# Minibinder design against a Phage-Barnase-EndoU-ColicinE5/D-RelE like nuclease 4 domain

The target is a Phage-Barnase-EndoU-ColicinE5/D-RelE like nuclease 4 domain-containing protein from Eubacteriales, possibly just one domain of it.

Target sequence: MDKRRAIQIMTKAAQLYKEHLEDQKVLFLYGLPKEVNKQLQESNKILSSVQGYEVVFHRYNFLHLTGVRLNKKETASAIHFYQKCLDKRLTENDFVFAKDGSTGQKLDILERMMLIKKNVTMIGEFTDRGPKLYTEKAAGNICGCIGFVKDKNTKLNVPNTLLKKDIRDVTAQPTYKVFAVISKHYTDEKYTNLVKMDKSIDLKECCFSETIENMIDRENL

Starting binder: MRRRYTRREIREMADQLEEILEQFEDILENSDLDEESREDLQDLIDNTRYLLRETRSPRFTSPDAKPTRSDIRYFKLALREIQRNQ

Predicted structure:
Amino acid sequence: MDKRRAIQIMTKAAQLYKEHLEDQKVLFLYGLPKEVNKQLQESNKILSSVQGYEVVFHRYNFLHLTGVRLNKKETASAIHFYQKCLDKRLTENDFVFAKDGSTGQKLDILERMMLIKKNVTMIGEFTDRGPKLYTEKAAGNICGCIGFVKDKNTKLNVPNTLLKKDIRDVTAQPTYKVFAVISKHYTDEKYTNLVKMDKSIDLKECCFSETIENMIDRENL
Amino acid sequence: MRRRYTRREIREMADQLEEILEQFEDILENSDLDEESREDLQDLIDNTRYLLRETRSPRFTSPDAKPTRSDIRYFKLALREIQRNQ
Repeated sequence: MDKRRAIQIMTKAAQLYKEHLEDQKVLFLYGLPKEVNKQLQESNKILSSVQGYEVVFHRYNFLHLTGVRLNKKETASAIHFYQKCLDKRLTENDFVFAKDGSTGQKLDILERMMLIKKNVTMIGEFTDRGPKLYTEKAAGNICGCIGFVKDKNTKLNVPNTLLKKDIRDVTAQPTYKVFAVISKHYTDEKYTNLVKMDKSIDLKECCFSETIENMIDRENL
Repeated sequence: MRRRYTRREIREMADQLEEILEQFEDILENSDLDEESREDLQDLIDNTRYLLRETRSPRFTSPDAKPTRSDIRYFKLALREIQRNQ
């Protein structure tokens, strides 16, 4: 992949990141289908086996999804890089490709993964090459996934890795099904934006755990 | 449509960014950090310095202010956590 193609991809992806992810928290509600289906057959329909995983997409996280490294003489910071993409001012001098050769594979799926809120089907414990990542999760589908890590400075889960792989190949067993995706602006107290819900779940007839119910604004979903 | 930010509100953002930047720089200079922590702090400094420069530009307008306000909130969170660990 040459740099002119990379600029086109990253410029388009930044527009999508701004529209769908920028300063959003995303709550993935996930579980094992067998356990969730069993609970849906019960009269009270309390989906206690459904768990939540919160992530946040900050402006500075976009750079990490691209796999490029900054030329600091031209682009001072990750936010600066993102803004150049938004302004359609990114140039070949602003960045270099990663030395490990991973940039091309990340860029191949970058645009599609900006729609992770709609594209996600599975989540699991990330199995990777290093000990600092063994407690992290990945979310995605058979075509690609995003790996998340806890940011030491903020304690929030943030995107760190974009992988052109079937998520089942990079996660430990079991790999969980995502039953719902709900989002909110980073500064809001409760989740109000229902992005998707599995067809088996009728919010009018079931509820989640108390922990999850306290995070969402059910009236405004 | 868009919330409008006054010139005074934008100046207040710049003041907050300057204070945050000074504290990040002080920690980088005066604390015994491992290499990973130093790199993370340097990234925070680079972003904060860029945003401070942008908020003081006459071209910085109300549409730029909302995402910058969000950035300031997470820089404050990061600063508190870093100070707690010192």

All structures and binding outcomes here are computed, and none has been tested experimentally.

## Round 1

The binder is changed by N47F, and the predicted result is a large impairment of binding. Asn47, in binder helix 2, hydrogen-bonds to the target's Ser77 and to the backbone of Ala78 and Ile79. Phenylalanine lies against target Ile79 and His80 but cannot make those bonds. The pose shifts, and binder Tyr50 and Leu51 leave Ile79, suggesting that the polar contacts anchor the helix. Asn47 stays.

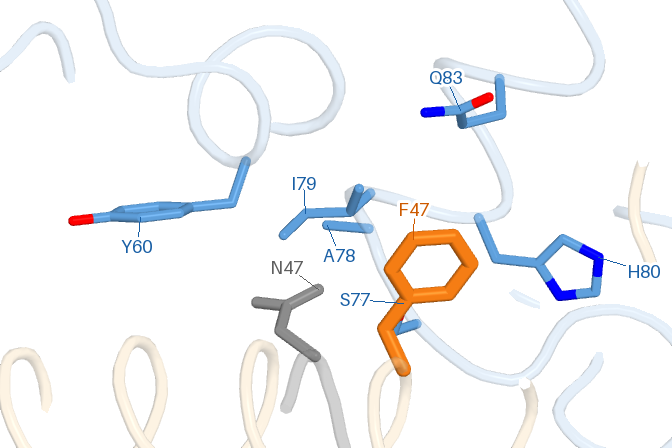
N47F near target Ser77, Ala78, Ile79 and His80, with the old side chain gray, the new one orange and target residues blue. The close-ups each come from a single predicted structure, whose polar contacts are dashed; the text follows the consensus of the predictions, so the two can differ.

## Round 2

Provided L51M is present, the binder's hold on the target is predicted to loosen. Both side chains contact target Ile79 from helix 2, so the contacts do not explain the loss. Branched leucine may simply fit better than flexible methionine, and it is retained.

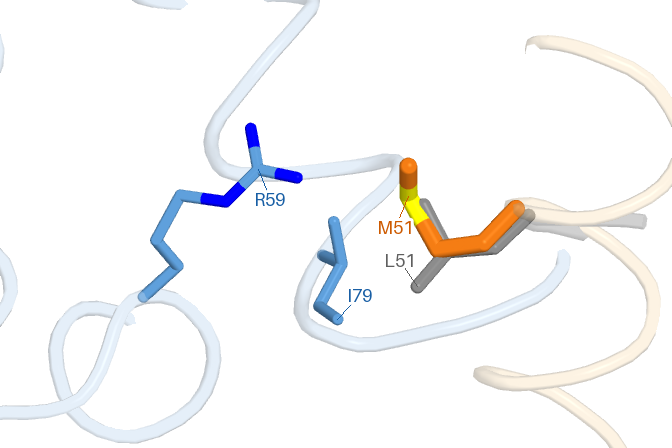
L51M with target Arg59 and Ile79.

## Round 3

Once D71V is made, the binder is expected to grip far more loosely than the best design so far. Asp71, in binder helix 3, forms a salt bridge with target Arg59, whereas valine only grazes Arg59 and Ile79. The bridge apparently outweighs any repulsion from the target's nearby Asp23, and Asp71 stays.

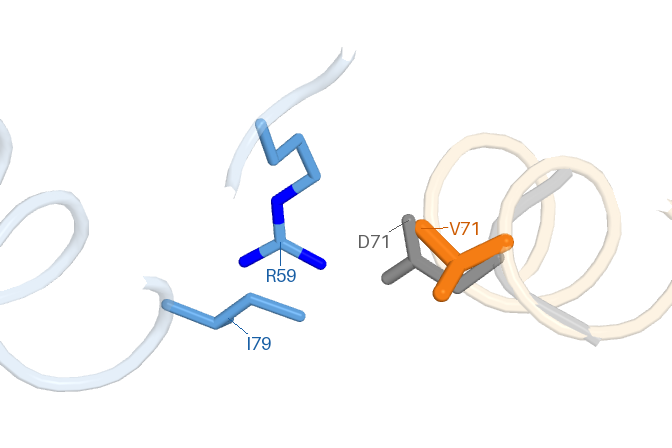
D71V with target Arg59 and Ile79.

## Round 4

With N47D+S70V, predicted binding is enhanced. Binder Asp47 preserves the hydrogen bonds to target Ser77 and the Ala78 and Ile79 backbone, and a carboxylate is well suited to accepting such bonds. In helix 3, Val70 keeps serine's contact with target Asp23 and also reaches Tyr186. Either replacement could be responsible, and both are carried forward.

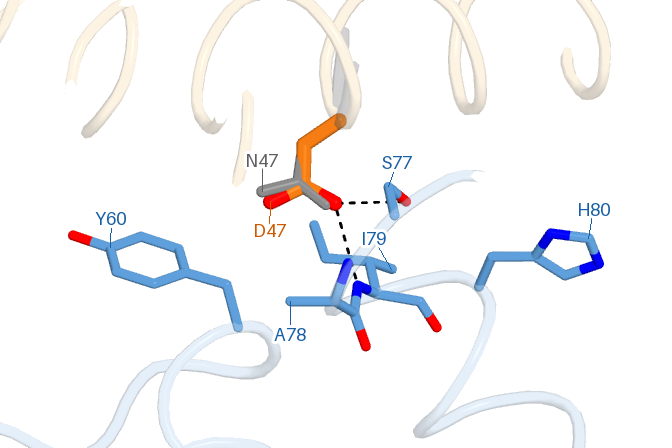
N47D with target Ser77, Ala78 and Ile79.

## Round 5

With P67S present, the modelled hold stays about the same. Serine, in helix 3, rests against target Arg59 as proline does, so the ring seems dispensable. Binder Val70 loses target Tyr186 and binder Tyr74 loses target Tyr60, at no evident cost. With nothing gained, Pro67 remains.

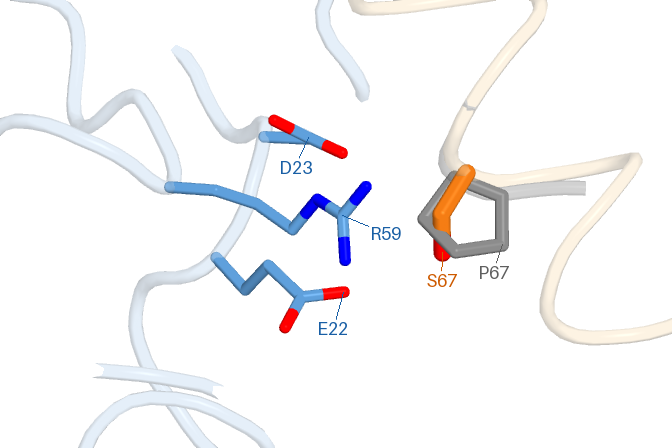
P67S with target Glu22, Asp23 and Arg59.

## Round 6

Once D47N+R73S is made, the predicted grip is much looser than that of the best design so far. The restored binder Asn47 keeps the hydrogen bonds around target Ser77. In helix 3, Arg73 lies against target Thr187, while the short serine only brushes Tyr186. The lost charge at 47, the lost reach at 73 or both could be responsible. Neither replacement is kept.

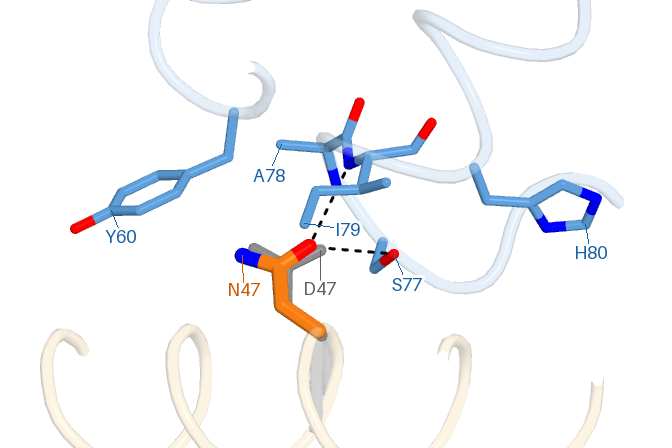
D47N with target Tyr60, Ser77, Ala78 and Ile79.

## Round 7

The binder is changed by Y50F, with no net effect on computed binding. Both rings sit against target Ile79 and His80 from helix 2, which suggests that the hydroxyl contributes little. Tyr50 remains.

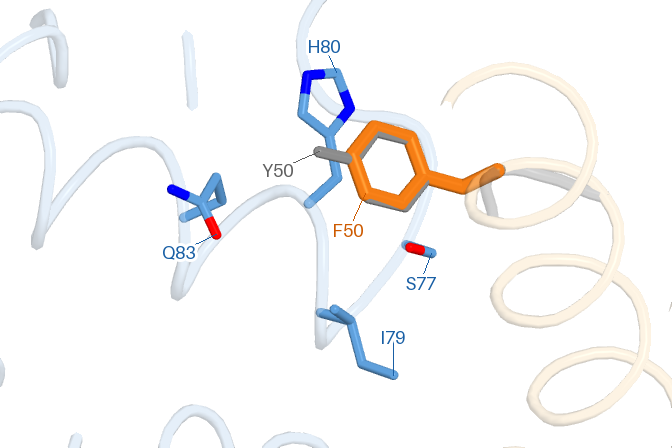
Y50F with target Ile79 and His80.

## Round 8

Provided P67L+L77I is present, the hold is predicted to loosen. Both positions are in binder helix 3. Leu67 maintains proline's contact with target Arg59. Leu77 touches target Thr154 and Leu156, but isoleucine, branching closer to the backbone, reaches only Thr154. That lost hydrophobic contact is a plausible cause, though the replacements are not tested separately. Both are dropped.

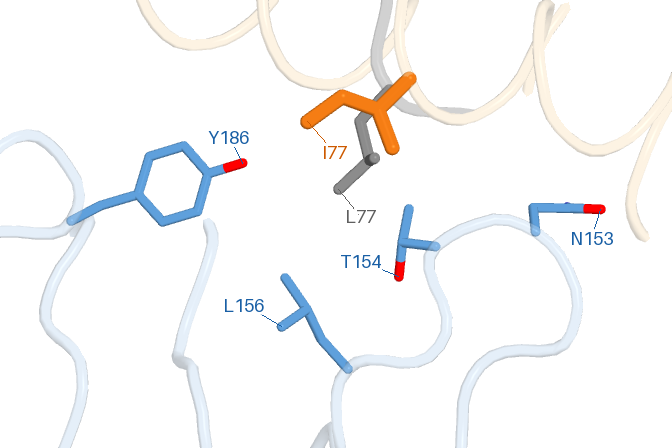
L77I with target Thr154 and Leu156.

## Round 9

Once D40A is made, the binder is predicted to grip more tightly than the best design so far. Asp40, in helix 2, hardly engages the target's loop at Lys152 and Asn153. Alanine nestles against Lys152, and its backbone hydrogen-bonds to Asn153. Binder Glu36 also settles against Lys152, while binder Leu44 and Phe75 replace Tyr74 in contacting target Tyr60. The smaller side chain probably lets the helix approach more closely. D40A is carried forward.

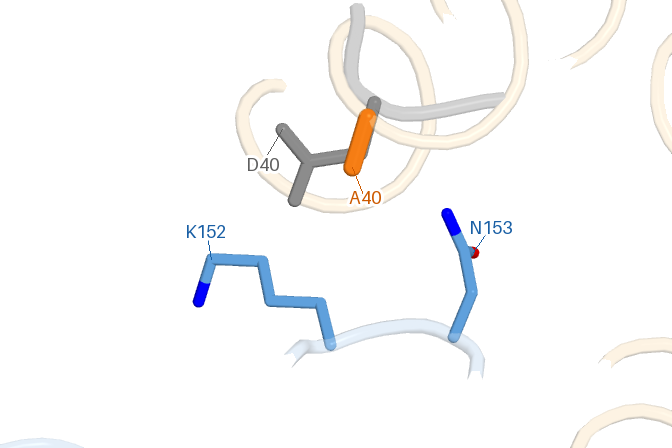
D40A with target Lys152 and Asn153.

## Round 10

The binder is changed by F75Y, and predicted binding is greatly impaired. Phe75, in helix 3, lies against target Tyr60, but tyrosine loses that contact and only skims Ile79. Binder Tyr74 regains Tyr60, while binder Ala40 loses target Lys152 and Asn153. The added hydroxyl may not fit the closer arrangement. Phe75 stays.

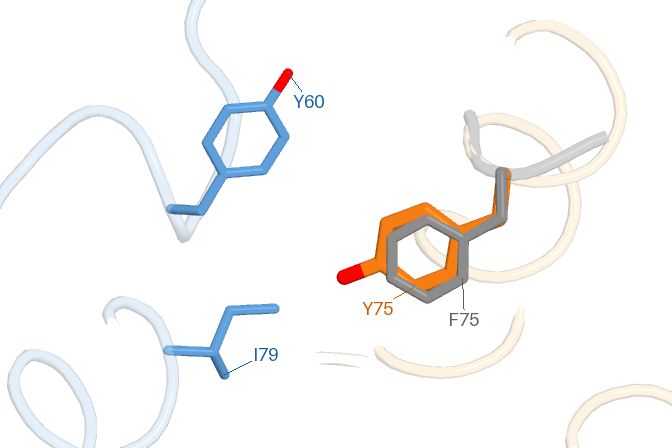
F75Y with target Tyr60 and Ile79.

## Round 11

With D46G+L77Y present, the modelled hold loosens sharply. Glycine removes binder Asp46's salt bridge with target Lys72 and may also destabilize helix 2. Binder Tyr77 hydrogen-bonds to the target's Thr154 backbone but gives up Leu156, and binder Ala40 loses its loop contacts. The cost cannot be divided between the replacements, and neither is kept.

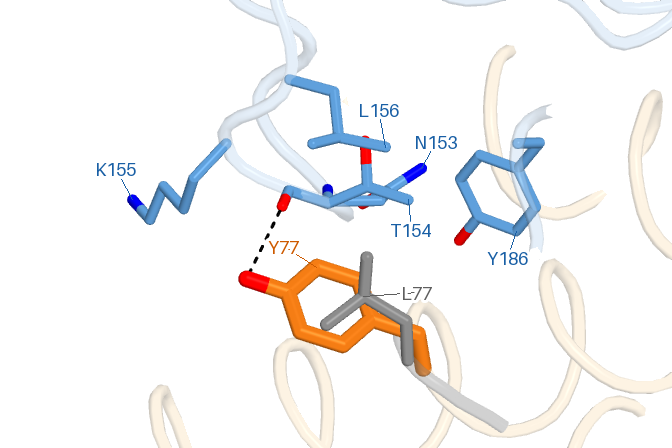
L77Y with target Thr154 and Leu156.

## Round 12

Once Y74H+L77S is made, the expected grip is looser than that of the best design so far. In helix 3, Tyr74 contacts target Val56, His58 and Tyr186. Histidine hydrogen-bonds to target His58 and Tyr60 but leaves Val56 and Tyr186. Binder Ser77 loses target Thr154 and Leu156, and binder Ala40 again disengages. The new polar bonds seem not to repay the lost packing, so both replacements are dropped.

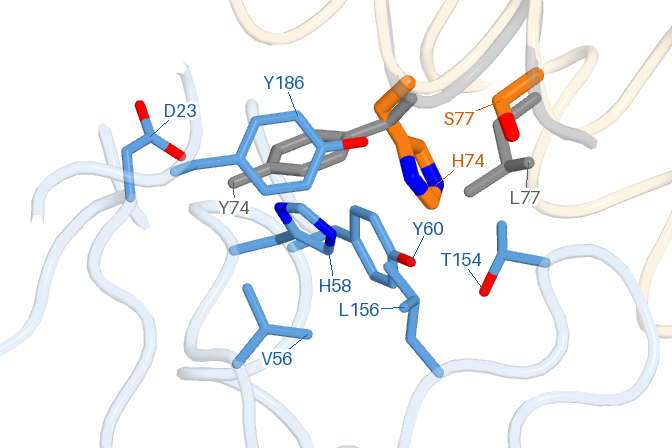
Y74H+L77S with target Val56, His58, Tyr60, Thr154, Leu156 and Tyr186.

## Round 13

The binder is changed by Y50D, and the prediction is a severe impairment. No reliable bound arrangement emerges, so the new contacts are unknown. Since tyrosine and phenylalanine both serve here, a short, charged side chain probably cannot replace a ring against target Ile79 and His80. Tyr50 stays.

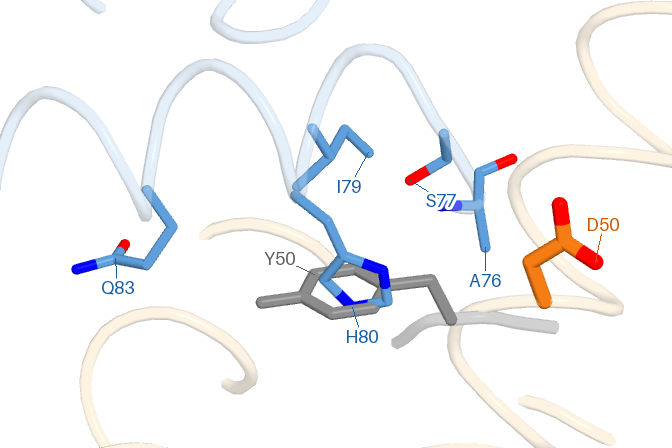
Y50D with target Ile79, His80 and Gln83.

## Round 14

Provided A40V is present, the predicted hold loosens. Binder Val40 only grazes target Asn153, losing the backbone hydrogen bond and the contact with Lys152, and binder Leu44 leaves target Tyr60. Both aspartate and valine fare worse than alanine, so small size seems to matter more than hydrophobicity. Ala40 stays.

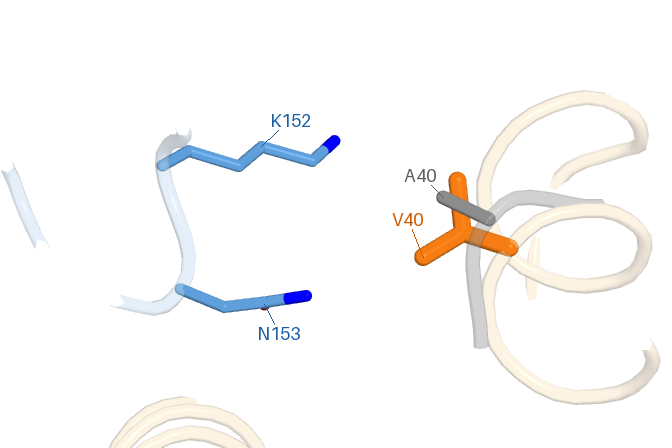
A40V with target Lys152 and Asn153.

## Round 15

Once V70R+Y74R is made, the binder is predicted to grip far more loosely than the best design so far. Binder Arg70 gains a salt bridge with target Asp23. Binder Arg74 touches target His58 and Tyr60 but abandons Val56 and Tyr186, and Ala40 loses its loop contacts. The new charge pairing apparently cannot offset these losses, though neither replacement is tested alone. Both are dropped.

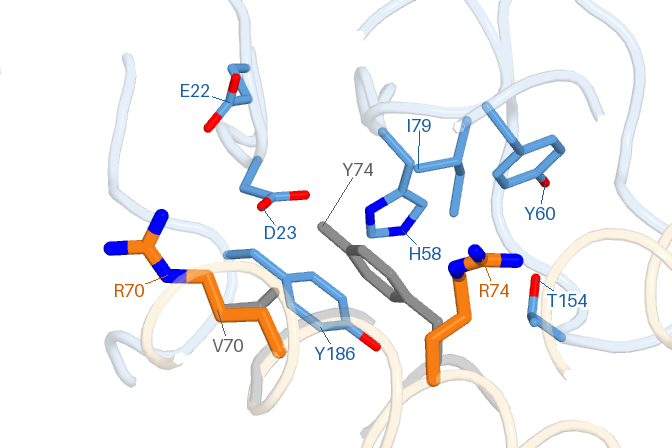
V70R+Y74R with target Asp23, His58, Tyr60 and Tyr186.

## The best design and what the target favors

The best design overall comes from round 9 and carries D40A+N47D+S70V. Its interface is modelled with confidence, and its predicted binding is far better than that of the starting binder.

Final binder: MRRRYTRREIREMADQLEEILEQFEDILENSDLDEESREALQDLIDDTRYLLRETRSPRFTSPDAKPTRVDIRYFKLALREIQRNQ

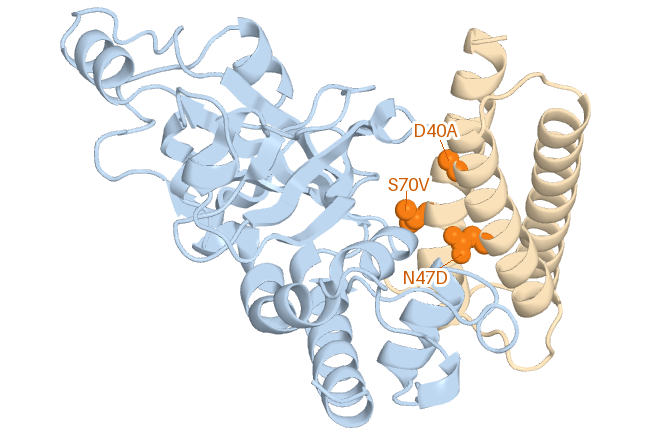
The final complex, with the target pale blue, the binder pale orange and side chains that differ from the start as orange spheres.

Along binder helix 2, the predictions favor small alanine at 40 beside target Lys152 and Asn153, and a compact hydrogen-bond acceptor at 47 facing target Ser77 through Ile79. They also favor an aromatic ring at 50 against target Ile79 and His80, and leucine at 51. The binder's Glu36 and Asp46 pair with target Lys152 and Lys72, although their individual worth is not established.

Along helix 3, the predictions favor aspartate at 71 for target Arg59 and phenylalanine at 75 against target Tyr60, while position 67 accepts proline or serine. Binder Val70, Arg73, Tyr74 and Leu77 also appear preferable, with less certainty because they change only in pairs.

The predictions argue against extra bulk at binder position 40, a ring at 47, a short acidic side chain at 50, loss of the charge at 71 and a hydroxyl at 75. They also discourage giving up packing against target Val56, Leu156 and Tyr186 for new hydrogen bonds or salt bridges.